Side-chain swaps in a nanobody designed against bacterial TnpV protein

Target, TnpV: MNTLTQYGRMAEKHWREHCPKMVRELKRKGILHQMLLEAEQKTKDEMATLRLELMKQGKTAQQAHDQAWEMVREKYILLPPEA

Starting nanobody, numbered sequentially along the chain: EVQLLESGGGEVQPGGSLRLSCAASGFTVSNAMLIWYRQAPGKQREWVSTIHRMGRQAYAESVKGRFTISRDNAKNTLYLQMSSLRAEDTAVYYCAAYVFPPGGTFREQAFGFVYWGQGTLVTVKP

Predicted complex (target, then binder):
């Protein structure tokens, strides 16, 4: 939607498909958009921190990005599917 | 008991300014995600602005550059400074607080509690 960027849109798609109970609850509370924004921002912040540390260790920008993504992607965006 | 009390609404000419306040009790505003919504007659409630626990601000595209969300932790109060008001800003404005459950994963934090104020009417005259 309007203020989400790539991570937030990815989370929205994944949450709707794999976390429908959570999505329903957040919609009922009127805060789905706000939680998507929070997930996006936490991901951006952690990606930035991890990429910097990995590049200081000698990784290329691409290597740092890929490794940071593997460490972060399931924390906020690609949440495990609901049971 | 958690309470949110809005004030500061009223009638204003196009291009004018208003400052809305939302006084909170029963929780510390710095520990909540604080949100302004608005609802125009006959329309669904629309998100306006959020201030997150760490102070990061977010705005709907329709108000970006014209509205500013802020909080005063000492007064336990949320604010919305509105400027360059337009007719389409006419609505009842609600403050809301999302109080996170203690601990847990990000998914578990999605099951906290939302508290709402009563609303304050803002009318921008044609």
């Amino acid at each position: 939607m309007n203020t989400l960027t790539q991570y937030g849109r990815m989370a929205e798609k994944h949450w709707r498909e794999h976390c429908p109970k959570m999505v329903r609850e957040l919609k009922r509370k009127g805060i789905l958009h706000q939680m998507l924004l929070e997930a996006e921002q936490k991901t951006k912040d952690e990606m930035a921190t991890l990429r910097l540390e990995l590049m200081k260790q000698g990784k290329t920008a691409q290597q740092a990005h890929d490794q940071a993504w593997e460490m972060v992607r399931e924390k906020y965006i690609l949440l495990p599917p609901e049971a | 008991e958690v309470q949110l009390l809005e004030s500061g609404g009223g009638e204003v000419q196009p291009g004018g300014s208003l400052r809305l306040s939302c006084a909170a009790s029963g929780f510390t505003v710095s520990n909540a995600m604080l949100i302004w919504y608005r609802q125009a007659p006959g329309k669904q409630r629309e998100w306006v602005s959020t201030i997150h626990r760490m102070g990061r601000q977010a705005y709907a595209e329709s108000v970006k550059g014209r509205f500013t969300i802020s909080r005063d932790n000492a007064k336990n109060t949320l604010y919305l400074q509105m400027s360059s008001l337009r007719a389409e800003d006419t609505a009842v404005y609600y403050c809301a607080a999302y109080v996170f459950p203690p601990g847990g994963t990000f998914r578990e934090q999605a099951f906290g509690f939302v508290y709402w104020g009563q609303g304050t009417l803002v009318t921008v005259k044609p």

All structures and outcomes here are computed predictions, untested by experiment.

Variant 1. The swap T50I changed a CDR2 threonine that rested against the target's Gln34. When placed in the starting design, it shifted predicted binding unfavorably. The nanobody could not be positioned reliably, so the contacts of Ile50 were unknown. A larger side chain with no hydroxyl may have been a poor neighbor for the polar glutamine.

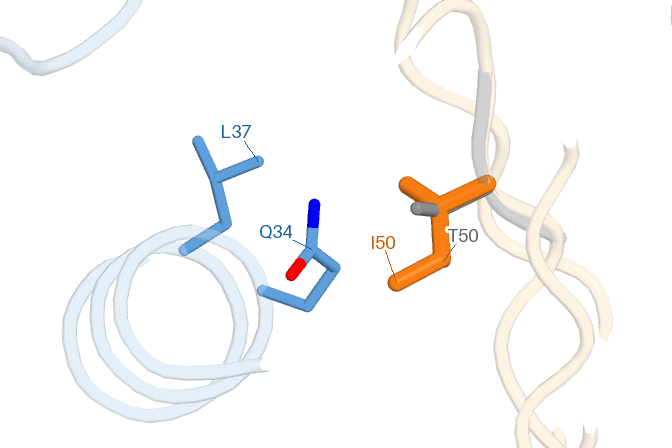
T50I overlaid on the earlier pose, with the old side chain in gray, the new one in orange, and target Gln34 and Leu37 in blue. Here and below, any dashes link polar atoms that lie close in one sampled model; only those that persist from model to model count as bonds in the text.

Variant 2. R56Q replaced a CDR2 arginine lying against target Gln41, and Y98W a CDR3 tyrosine lying against target Ile31. Following these swaps, the complex was predicted to be less stable, and its geometry was uncertain. Tryptophan's double ring may have crowded Ile31, but its effect could not be separated from the loss of the arginine.

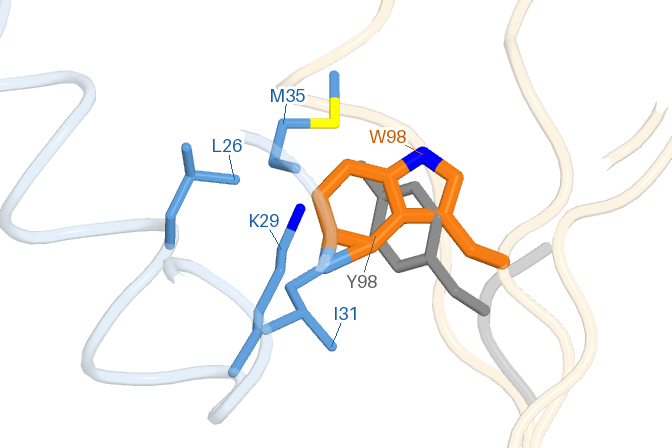
Y98W beside target Leu26, Lys29, Ile31 and Met35.

Variant 3. G112D altered a CDR3 glycine whose backbone hydrogen-bonded to target Lys29. The computed consequence for complex formation was a loss, and no dependable binding mode emerged. Although aspartate can pair with lysine, glycine fits tight spaces and allows unusual backbone angles, and the loop may have needed one of those properties.

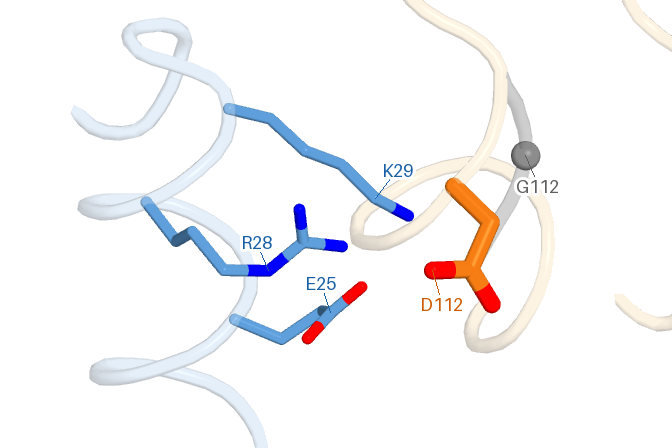
G112D overlaid on the earlier pose, near target Glu25, Arg28 and Lys29.

Variant 4. M33I in CDR1 came with R107F in CDR3. Met33 had touched target Gln34, while Arg107 had leaned on target Met22 and hydrogen-bonded to the backbone of target Pro80. The variant was predicted to bind worse, with no trustworthy placement. A phenylalanine side chain cannot donate that hydrogen bond, a plausible cost, though either swap could have been responsible.

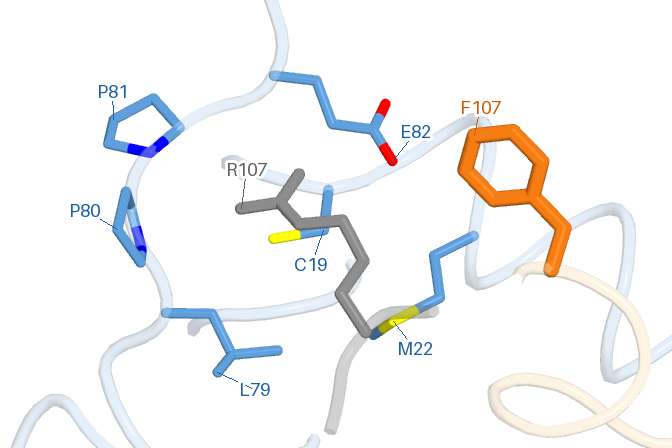
R107F overlaid on the earlier pose, near target Met22, Pro80 and Glu82.

Variant 5. I35Y enlarged a CDR1 residue that only grazed target Ile31, and F111A removed a CDR3 ring lying against target Met22 and Glu25. With both, modelled binding came out weaker than for the running best, still the starting design. The complex was too uncertain to show whether added bulk or the missing ring mattered more.

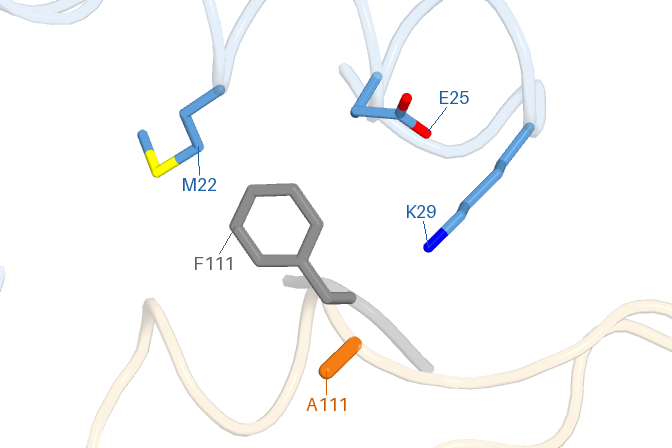
F111A beside target Met22, Glu25 and Lys29.

Variant 6. F111K put a flexible, positive side chain in place of the same ring on target Met22 and Glu25. As modelled, it appeared to enhance binding, and it became the running best. Lys111 merely brushed target Lys29. Elsewhere in CDR3, Phe106 gained contact with target Leu79, and Arg107 left target Met22. The benefit may have come from this resettling of the loop, or from lysine suiting a largely exposed position.

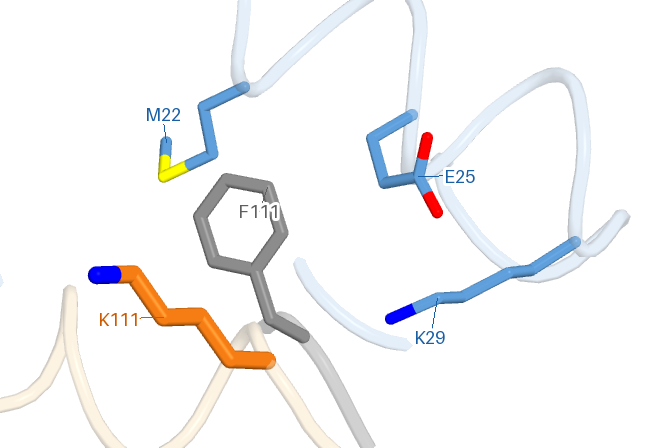
F111K with target Met22, Glu25 and Lys29.

Variant 7. K111W exchanged that lysine, in slight contact with target Lys29, for the largest aromatic side chain. Placed in the running best, it moved computed binding in the unfavorable direction. Trp111 lay against target Lys21 and Glu25, while the binder's Phe106 lost target Leu79. Packing against charged surface residues was perhaps poor compensation for that hydrophobic contact, and Lys111 stayed.

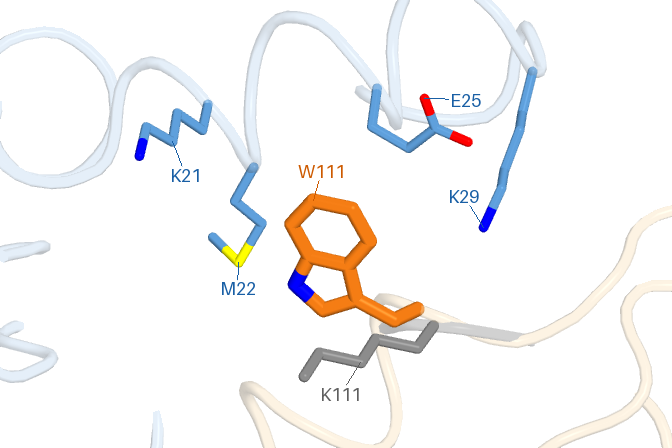
K111W near target Lys21, Met22, Glu25 and Lys29.

Variant 8. H52T in CDR2 was paired with A110P in CDR3. His52 had hydrogen-bonded to target Glu38, and Ala110 had touched target Met22 while its backbone bonded to target Lys29. After the two swaps, the predicted complex was far less stable and had no well-defined arrangement. Threonine may have been too short to reach the glutamate, and proline may have distorted the loop, so two parts of the interface could have suffered at once.

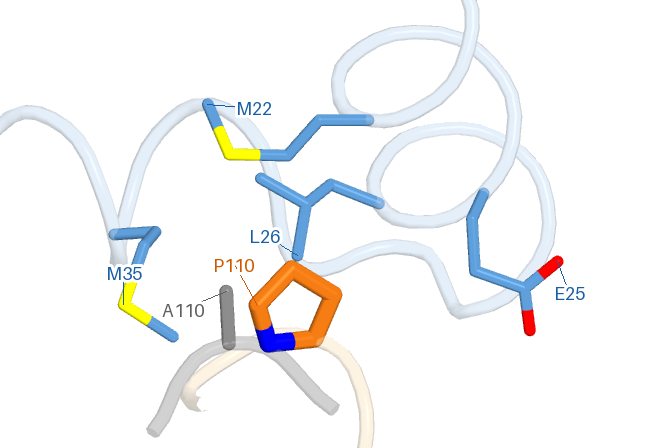
A110P among target Met22, Glu25, Leu26 and Met35.

Variant 9. R107W replaced the CDR3 arginine, which in the running best hydrogen-bonded to the backbone of target Pro80 and formed a salt bridge with target Glu82. The predicted result for complex formation was a large loss. No reliable contacts could be read for Trp107. A rigid, neutral ring probably could not stand in for a flexible, positive donor beside the target's acidic C-terminal stretch.

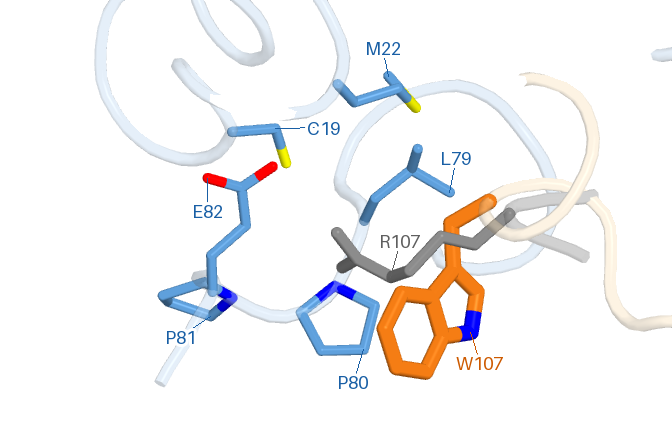
R107W near target Met22, Leu79, Pro80 and Glu82.

Variant 10. K111R kept the positive charge of the CDR3 lysine that skimmed target Lys29. This variant was expected to bind worse than the running best. Arg111 made the same marginal contact, while the binder's Val114 lost its packing against target Ile31. Charge alone therefore seemed insufficient to explain the preference for lysine, and the direct contacts did not distinguish the two.

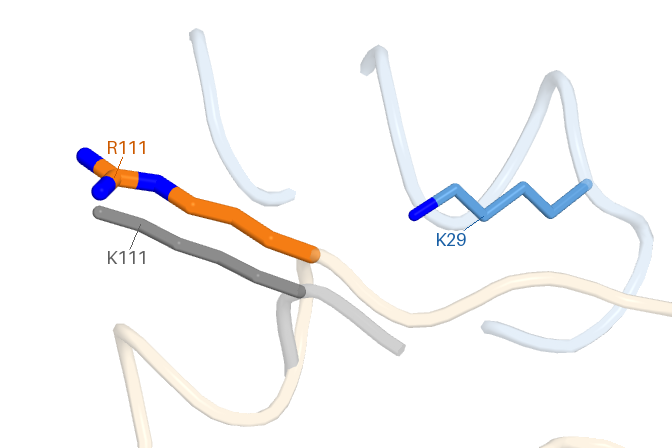
K111R beside target Lys29.

Variant 11. Q57P changed a CDR2 residue with no lasting target contact, and F106I a CDR3 ring nestled among target Trp15, Met35, Ala39, Tyr76 and Leu79. With these swaps, predicted binding came out stronger than for the running best, and both were carried forward. Ile106 kept target Trp15, Tyr76 and Leu79, trading Met35 and Ala39 for Met22, while Pro57 made no regular contact. The binder also lost the His52 hydrogen bond to target Glu38 and the Val114 contact with target Ile31. Isoleucine may have fitted the hydrophobic patch better, or proline may have stiffened CDR2; neither was tested alone.

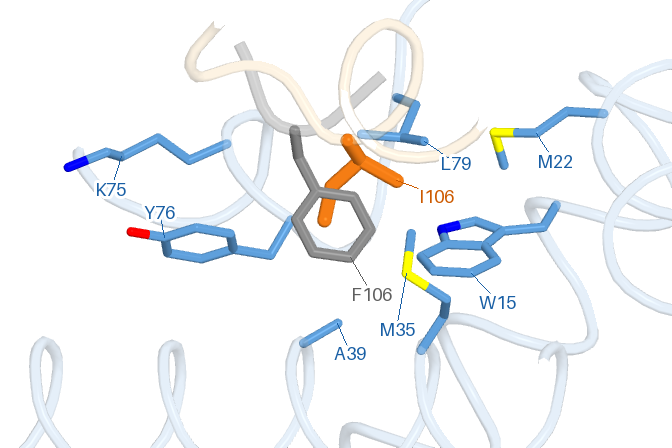
F106I among target Trp15, Met22, Met35, Ala39, Tyr76 and Leu79.

Variant 12. R53Y in CDR2 accompanied G112W in CDR3. Arg53 had formed a salt bridge with target Glu38, close to the like charge of target Lys42, and the Gly112 backbone had bonded to target Lys29. In the model, the pair appeared to impair binding severely, leaving no credible placement. Losing the salt bridge and forcing bulk into a glycine position were both plausible causes, the latter consistent with G112D.

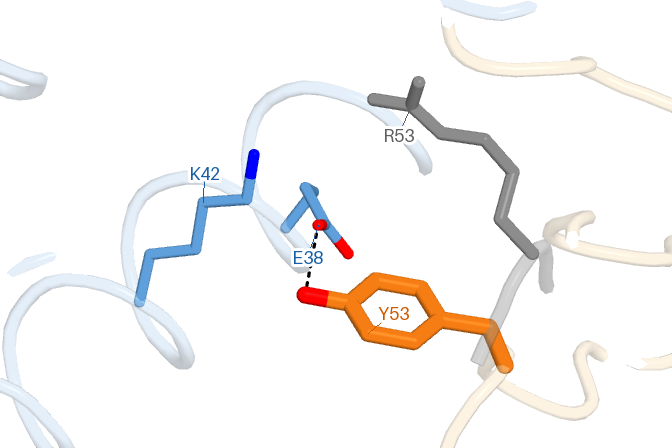
R53Y with target Glu38 and Lys42.

Variant 13. A58H in CDR2 and K111Y in CDR3 replaced residues in faint contact with target Asn2 and Lys29, respectively. Introduced into the running best, they shifted modelled binding unfavorably. His58 settled against target Asn2 and Tyr111 against target Glu25, so closer contact did not mean a better design. The result agreed with the other rings at position 111, although the histidine may have contributed.

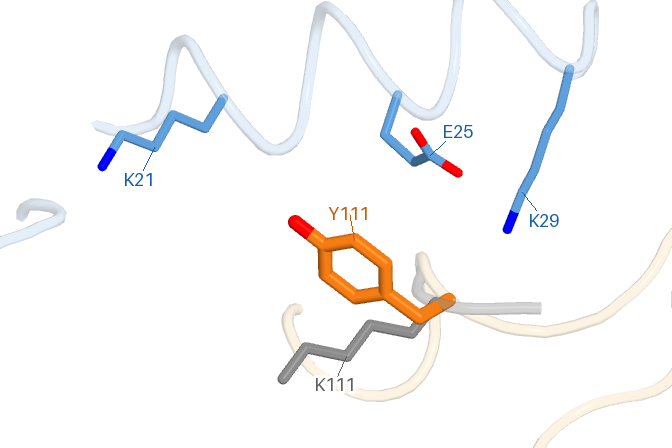
K111Y near target Lys21, Glu25 and Lys29.

Variant 14. R107K shortened the CDR3 residue that bonded to the backbone of target Pro80 and now rested on target Glu82. Following the swap, the computed complex was about equally stable, and arginine was retained. Lys107 preserved the hydrogen bond without the Glu82 contact, and the binder's Arg56 left target Gln41. Set beside R107W, this suggested that a flexible, positive hydrogen-bond donor was the important feature.

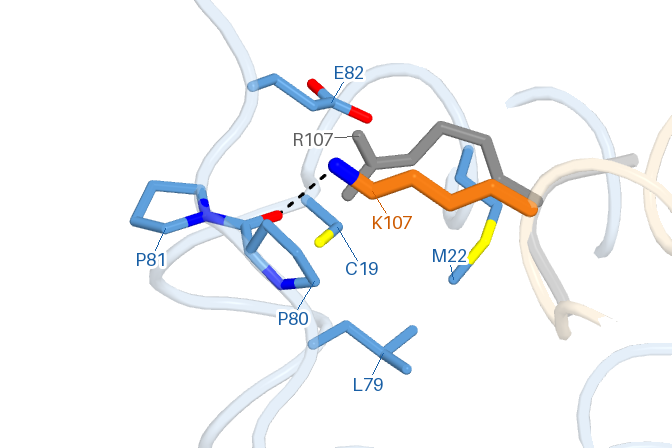
R107K near target Leu79, Pro80, Pro81 and Glu82.

Variant 15. R56L put a shorter, nonpolar residue in place of the CDR2 arginine lying against target Gln41. The variant was predicted to bind about equally well, so the running best was unchanged. Leu56 had no persistent contact, but the binder's Met54 took up packing against Gln41. The arginine seemed dispensable, possibly because this neighbor compensated.

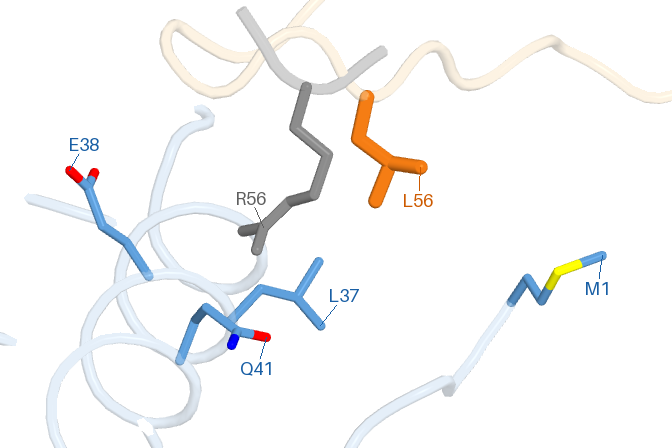
R56L with target Met1, Leu37, Glu38 and Gln41.

Variant 16. R56Y changed the same arginine on target Gln41, while Y98F removed the hydroxyl from the CDR3 tyrosine on target Ile31. With the pair, computed binding came out far weaker than for the running best. Tyr56 only grazed target Asn2 and Gln41, and Phe98 lay against target Lys29 and Ile31. These contacts did not explain so large a drop. The tolerance of leucine at 56 cast suspicion on the lost hydroxyl, but a ring at 56 could also have been harmful.

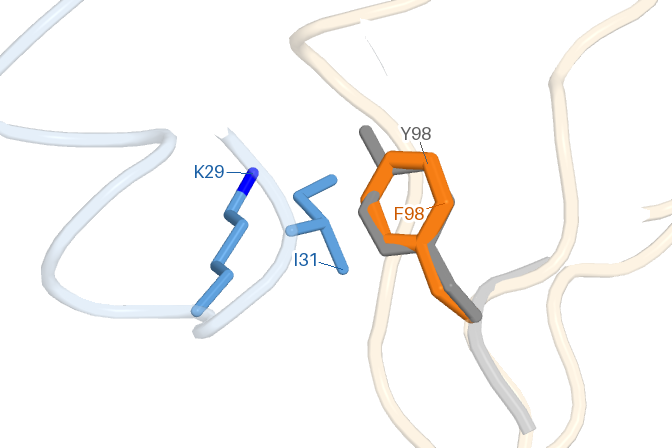
Y98F beside target Lys29 and Ile31.

Variant 17. M33I in CDR1 was combined with M54S in CDR2. Met33 had touched target Gln34, whereas Met54 had no consistent partner in the running best. The modelled swaps appeared to enhance binding greatly, and both were kept. Ile33 packed against target Ile31, Gln34 and Glu38, while Ser54 remained without a partner. Target Glu38 regained its hydrogen bond with the binder's His52 and gained a backbone hydrogen bond with Arg53, although the binder's Thr50 left Gln34. The branched isoleucine may have seated these loops better on the target helix, and serine may have helped by removing exposed hydrophobic surface. Neither swap was isolated, but the result made R107F the likelier culprit in variant 4.

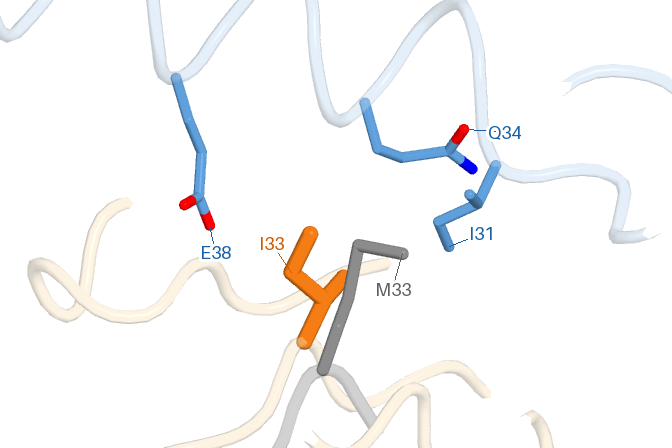
M33I with target Ile31, Gln34 and Glu38.

Variant 18. H52T, now alone, replaced a CDR2 histidine that lay against target Gln34, Leu37 and Glu38 and hydrogen-bonded to the last. When placed in the running best, it shifted predicted binding unfavorably and was not kept. Thr52 scarcely reached Gln34. Target Glu38 also lost its packing with the binder's Ile33 and its backbone bond with Arg53, and the binder's Arg56 lost a hydrogen bond to target Gln41. New contacts from the binder's Tyr98 to target Lys29, and from Gln109 to target Lys42, did not make up the difference. Histidine probably supported the whole network around it.

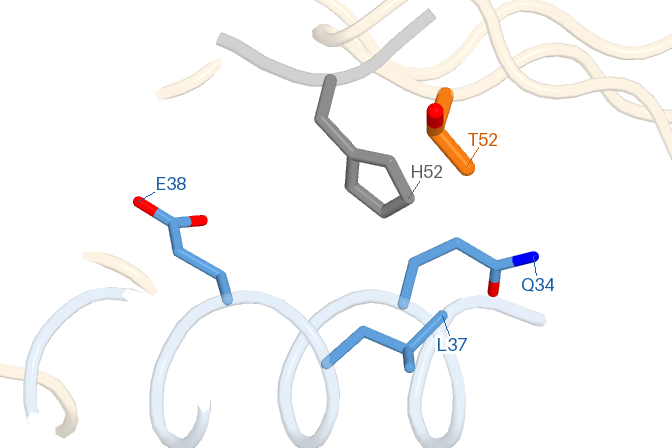
H52T beside target Gln34, Leu37 and Glu38.

The best design overall was variant 17, which carried M33I, M54S, Q57P, F106I and F111K. It was predicted to bind far better than the start, with a confidently modelled interface.

Final nanobody: EVQLLESGGGEVQPGGSLRLSCAASGFTVSNAILIWYRQAPGKQREWVSTIHRSGRPAYAESVKGRFTISRDNAKNTLYLQMSSLRAEDTAVYYCAAYVFPPGGTIREQAKGFVYWGQGTLVTVKP

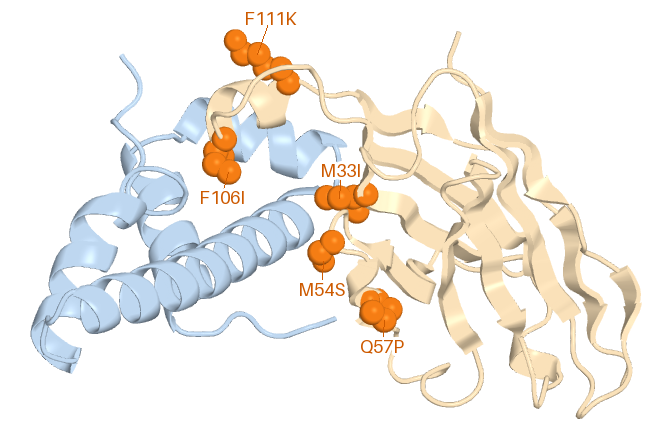
The whole final complex, with the target in pale blue, the binder in pale orange and the side chains that differ from the start as orange spheres.

The predictions favored a binder that joined hydrophobic packing to well-placed polar bonds. In CDR3, Ile106 occupied the patch formed by target Trp15, Met22, Tyr76 and Leu79. The rings of Tyr98 and Phe100 covered target Ile31 and Met35, and small Ala110 fitted against target Met22 and Leu26. In CDR1, Ile33 lay along the target helix bearing Gln34 and Glu38. Branched aliphatic side chains at 33 and 106 thus featured in the preferred design, though each arrived with a second swap outside the contacts, Ser54 or Pro57.

On the polar side, the predictions favored His52 and Arg53 facing target Glu38, arginine or lysine at 107 reaching the backbone of target Pro80, and backbone bonds from Ala110 and Gly112 to target Lys29. Lysine was the best residue tried at binder position 111 despite its slight contact, and position 56 tolerated leucine. Single swaps in the binder argued against isoleucine at 50, threonine at 52, tryptophan at 107, aromatic rings or arginine at 111, and aspartate at 112. Changes to its Ile35, Arg53, Ala58, Tyr98 and Ala110 were disfavored only in pairs, so those cautions were less certain.